# Tuning a nanobody against ribosome-binding factor A

The target is ribosome-binding factor A from Nitrosococcus oceani: MSQEFSRARRVGELLQRELARLFQEELKDPRVKLVTVSHVRVSPDLRQAKAYVTFLGKEEDTQEQLAVLNKAAGFLQHGLSQRVELRVIPRLQFVYDDSIERGRRLSALIDKAVQKETDGESDNSTE

The starting binder is a nanobody (VHH): QVQLQESGGGLVQPGGSLRLSCAASGTSLSLIFRGWYRQAPGKERELVASIFTLRLTRYAESVEGRFTISRDNVKNTLYLQMNSLKPEDTAMYYCRDEITDSWGQGTQVTVSS

The site spans two helical stretches of the target, L22 to E26 and E64 to G79, along with loop residues L27, D29, R31 and V32 and strand residue V35. At the start, the binder's CDR1 lies against target residues including Q65, V68 and F75, its CDR2 against E26 and F75, and its CDR3 against V68 and K71. Numbering runs sequentially along each chain and follows no antibody scheme.

All structures and binding changes here are computed predictions, not measurements. Each step makes substitutions in the parent, the best design so far.

Step 1. Q: Does L54A retain, exceed or fall short of the parent's predicted binding? A: It exceeds it. This CDR2 leucine hydrogen-bonds to target E26 through its backbone, while alanine only grazes E26 and D29. Elsewhere, binder S30 gains a hydrogen bond to target Q65, and framework N73 gains one to target D29. A smaller side chain may let the loops settle differently. L54A is carried forward.

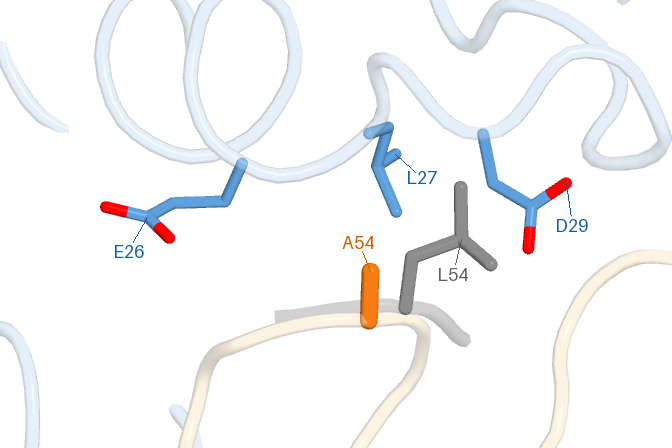
L54A near target E26, L27 and D29, with the old side chain gray, the new one orange and target residues blue. Only one of the repeated predictions is pictured each time, with dashes for its possible hydrogen bonds; the text goes by what most predictions agree on, which may be fewer bonds.

Step 2. Q: Could L31P+R55T cost the binder some grip? A: Yes, the predicted grip loosens. CDR1's L31 packs against target V35, Q65, V68 and L69, whereas proline just brushes target R31. In CDR2, T55 hydrogen-bonds to target E26 in place of arginine's bond to the E25 backbone. The lost hydrophobic packing is the likelier culprit.

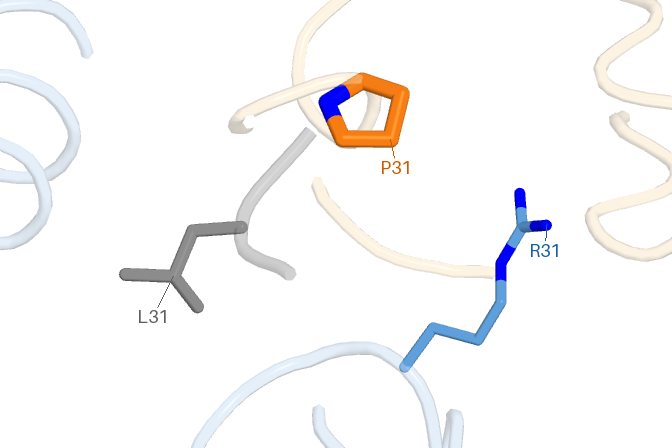
L31P near target R31, with the old binder overlaid on the new pose.

Step 3. Q: Is T53N+R58L predicted to bind better, worse or the same? A: Far worse. In CDR2, N53 reaches target V32, and L58 keeps arginine's contacts with target F75 and H78. However, binder L31 leaves target V35 and L69, so the cost may lie partly in a displaced CDR1.

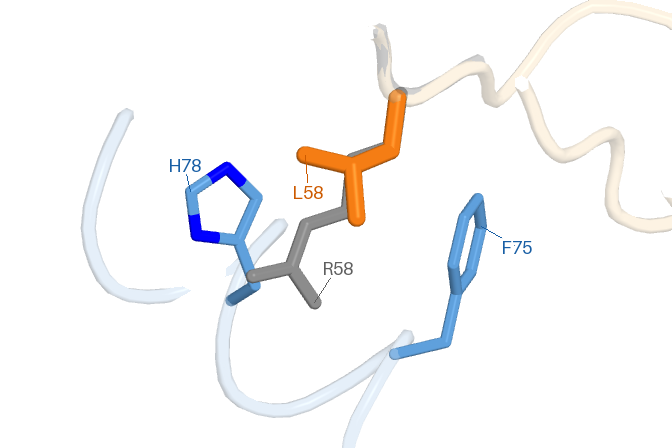
R58L beside target F75 and H78.

Step 4. Q: Does T53S+E98D match, beat or trail the parent? A: It trails by a wide margin, with no reliable pose predicted. Both substitutions are conservative, and in the parent T53 and CDR3's E98 hardly meet target E26 and K71, respectively. The contacts do not explain the drop.

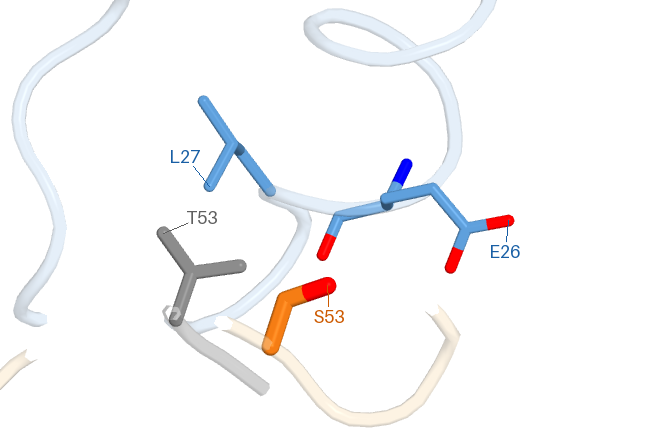
T53S near target E26 and L27, with the variant overlaid on the parent's pose.

Step 5. Q: Might R58F loosen the binder's hold? A: Yes, the predicted hold is much weaker. Phenylalanine still lies against target F75 and H78, but binder S30 loses target K33 and Q65, and binder L31 loses V35. This lone substitution suggests that arginine's flexibility or charge supplies something that ring packing cannot.

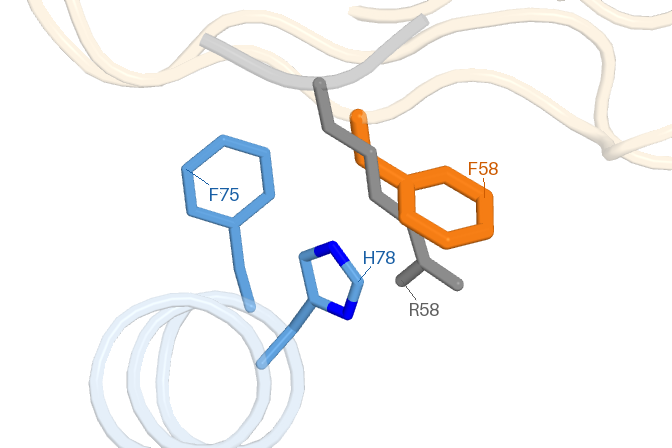
R58F beside target F75 and H78.

Step 6. Q: Is S30D+R58T better, worse or the same for predicted binding? A: Worse. CDR1's D30 sits against target R31 and K33, a seemingly good charge match, but gives up serine's hydrogen bond to target Q65. The shorter T58 keeps target F75 and loses H78. Either loss could matter.

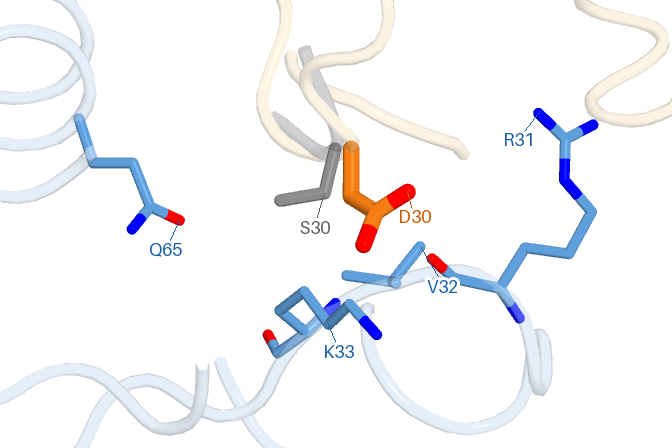
S30D among target R31, V32, K33 and Q65.

Step 7. Q: Does T53K+E98P retain, exceed or fall short of the parent's modelled binding? A: It falls far short, and the model finds no convincing pose. Neither original residue makes much target contact. A long lysine in CDR2 or a rigid proline in CDR3 might distort its loop, but the two cannot be separated here.

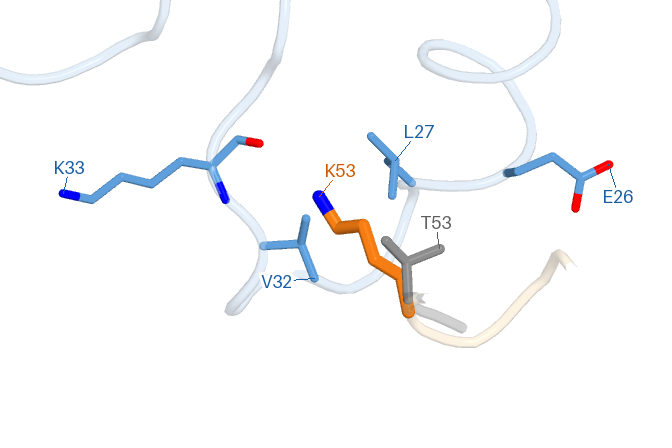
T53K near target E26, L27, V32 and K33, with the variant overlaid on the parent's pose.

Step 8. Q: Could L31M+S50R weaken the grip? A: Yes, the computed grip slackens. CDR2's R50 packs against target F75, which serine only skims, but M31 holds no stable contact where leucine had target V35, Q65, V68 and L69. As in step 2, vacating this largely hydrophobic patch accompanies a loss.

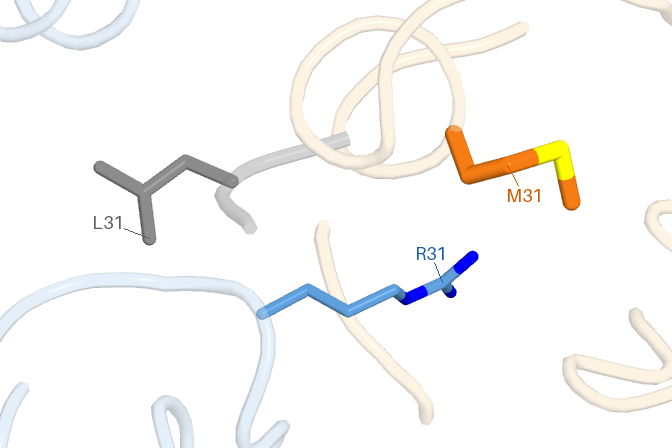
L31M near target R31, with the old binder overlaid on the new pose.

Step 9. Q: Is A54S expected to bind better, worse or the same? A: Worse. Serine's hydroxyl finds no hydrogen bond and only grazes target E26. CDR1 shifts too, with S30 losing target K33 and Q65 and L31 trading target V35 for R31. Since alanine beats both leucine and serine, position 54 seems to suit something small and nonpolar.

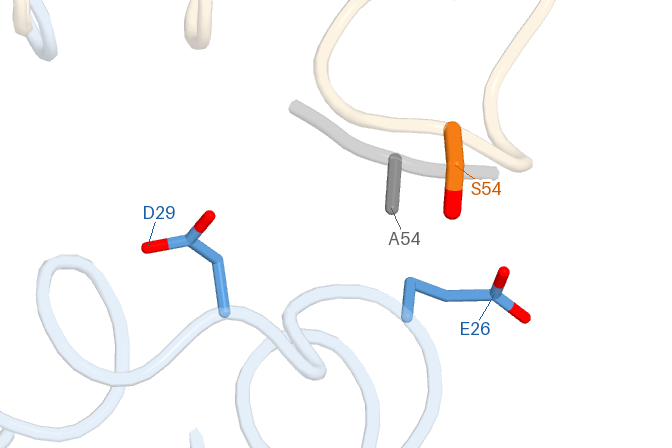
A54S near target E26 and D29.

Step 10. Q: Does L29I+F52A keep, raise or lower predicted binding? A: It lowers it sharply, leaving no dependable pose. CDR1's L29 touches only target E64 in the parent, but CDR2's F52 nestles among target L69, A72, F75 and L76. Stripping the ring from that hydrophobic surface is the probable cause, though F52A is not tested alone.

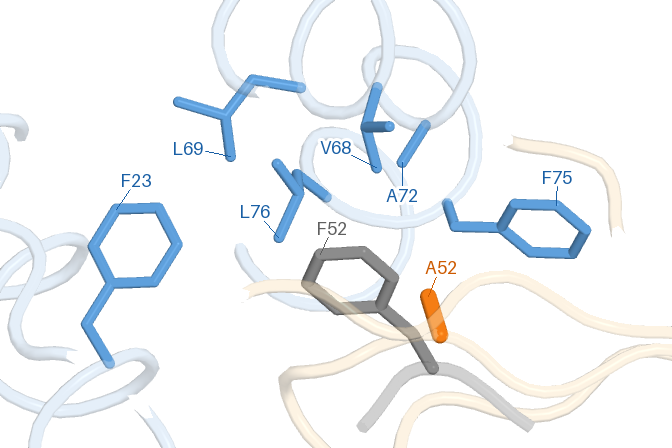
F52A facing target F23, V68, L69, A72, F75 and L76.

Step 11. Q: Could R55H+I99L cost the binder some hold? A: No, the predicted hold stays about the same. H55 bonds to target E26 through its own backbone, replacing arginine's bond to the E25 backbone. CDR3's L99 keeps target V68 and exchanges K71 for A67. These look like even trades, and the parent stays.

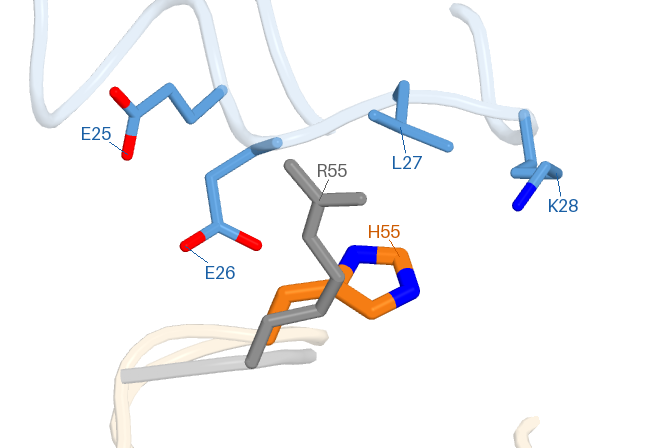
R55H beside target E25, E26, L27 and K28.

Step 12. Q: Is L29W+T53G modelled as better, worse or the same? A: Better. Where leucine touches just target E64, tryptophan spreads across V32, V35, Q65, V68 and L69, much of the patch that binder L31 has been covering. Binder I32 also gains target L27 and V32, although binder S30 loses its bond to Q65. G53, like threonine, hardly touches target E26. Burying the large ring plausibly helps, and glycine may ease the CDR2 turn. Both substitutions join the parent.

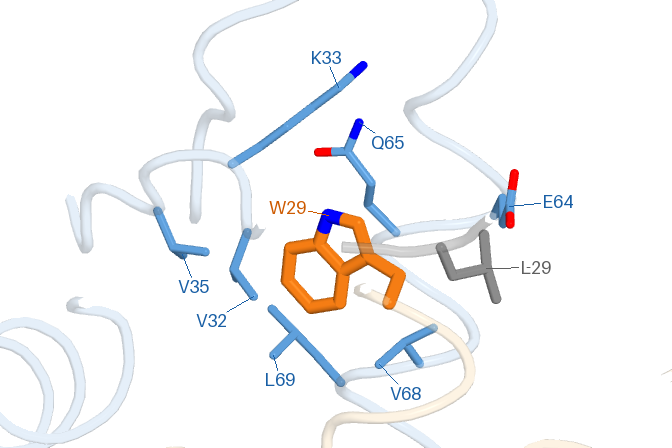
L29W among target V32, K33, V35, E64, Q65, V68 and L69.

Step 13. Q: Does L56F+R58V equal, exceed or fall short of the parent? A: Its predicted binding falls short. CDR2's F56 keeps leucine's contacts with target L22, E26 and F75 and adds L76, G79 and R83, while V58 still meets target F75 and H78. Broader contact is no guarantee, and losing the arginine may outweigh it.

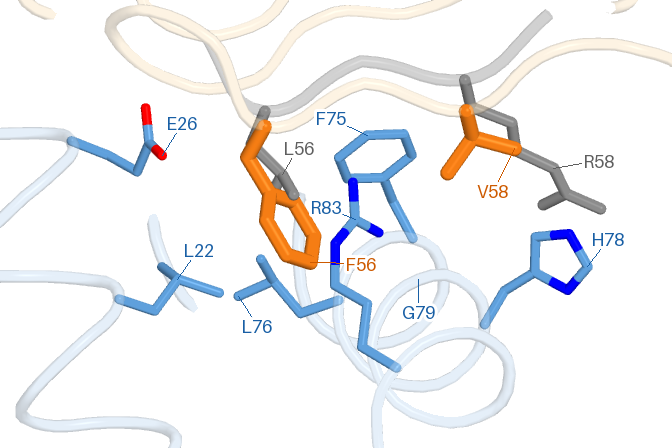
L56F and R58V with target L22, E26, F75, L76, H78, G79 and R83.

Step 14. Q: Might W29Y+R58E cost some grip? A: Yes, the modelled grip weakens. Tyrosine makes no lasting contact with the patch that tryptophan covers, so being aromatic may not be enough. E58 reverses the charge and keeps target F75 but not H78. Both changes could contribute.

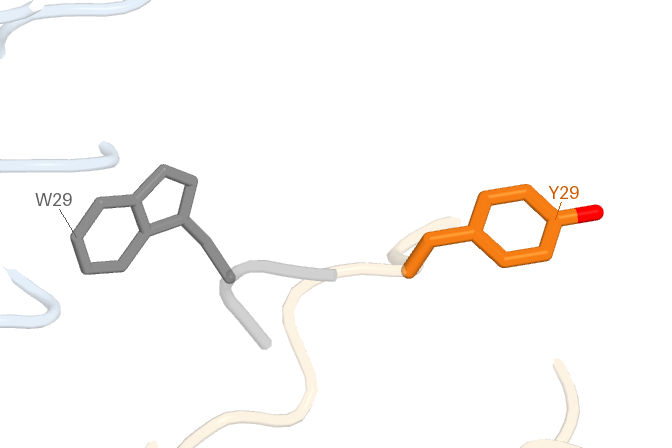
W29Y with the old binder overlaid on the new pose, and no target residue near enough to draw.

Step 15. Q: Is S28I+R55S predicted to be better, worse or the same? A: Better. CDR1's I28 gives up serine's hydrogen bond to the target R31 backbone but packs along D29, R31 and V32. S55 keeps the backbone bond to target E26, adds a side-chain bond to it, and removes a positive charge near target K28. Wider packing and less repulsion may both help, and the pair is carried forward.

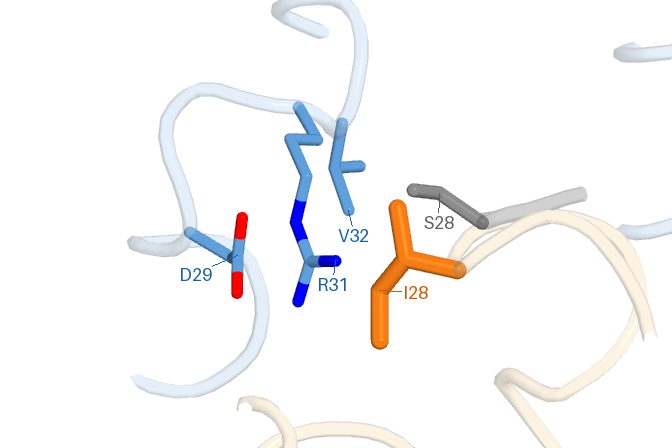
S28I against target D29, R31 and V32.

Step 16. Q: Does R58Y+I99L retain, exceed or fall short of the parent's computed binding? A: It falls short. Y58 keeps target F75 but loses H78, while L99 moves off target K71 toward E64 and A67. Binder W29 also slips off target L69. Because I99L belongs to a neutral pair in step 11, suspicion falls more on position 58.

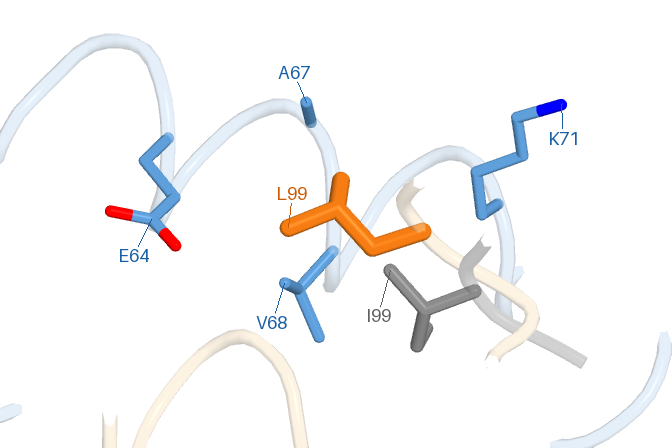
I99L near target E64, A67, V68 and K71.

Step 17. Q: Could I28T+G53T loosen the grip? A: Yes, the predicted grip loosens greatly. T28 keeps only target R31, losing D29 and V32. T53 gains a hydrogen bond to target E26, and framework R71 forms a salt bridge with target D29, but binder W29, I32 and S50 lose target L69, L27 and F75, respectively. The new polar contacts apparently cannot repay the lost packing.

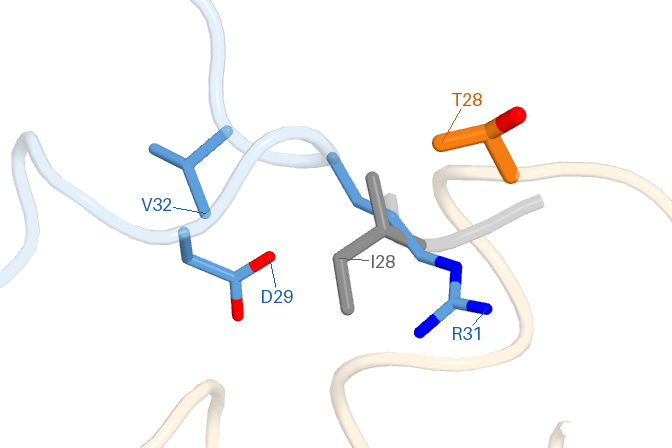
I28T near target D29, R31 and V32.

The best design comes from step 15. It carries S28I+L29W+T53G+A54 in place of the starting residues along with R55S, its A54 coming from L54A, and it is predicted to bind far better than the start, with a confidently modelled interface: QVQLQESGGGLVQPGGSLRLSCAASGTIWSLIFRGWYRQAPGKERELVASIFGASLTRYAESVEGRFTISRDNVKNTLYLQMNSLKPEDTAMYYCRDEITDSWGQGTQVTVSS

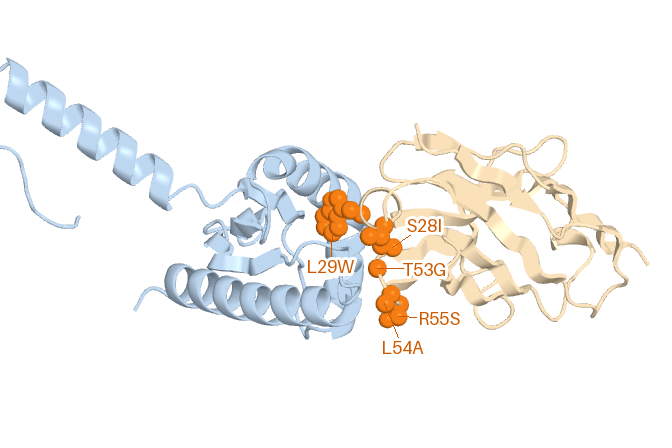
The whole final complex, with the target pale blue, the binder pale orange and side chains that differ from the start as orange spheres.

So what does this target want? The predictions favor hydrophobic coverage of its helices and the adjoining loop. Binder position 29 suits a tryptophan over target L27, V32, V68 and L69, with isoleucine at 28 along the loop. Binder F33 and F52 cover target A72 and F75, while L56 meets target L22 and F75 and I99 meets V68.

Around target E26, the predictions favor a compact CDR2 turn of G53, A54 and S55, with hydrogen bonds from the backbone of positions 54 to 56 and the serine hydroxyl. At the edges, binder N73 bonds to target D29 and R31, and binder D101 pairs with target K71. Arginine is the choice at 58, against target F75 and H78, since every variant replacing it is predicted to bind worse.

The predictions argue against leucine or serine at 54 and, less firmly because they come from paired substitutions, against shrinking F52, replacing W29 with tyrosine, or trading CDR1's hydrophobic packing for polar contacts.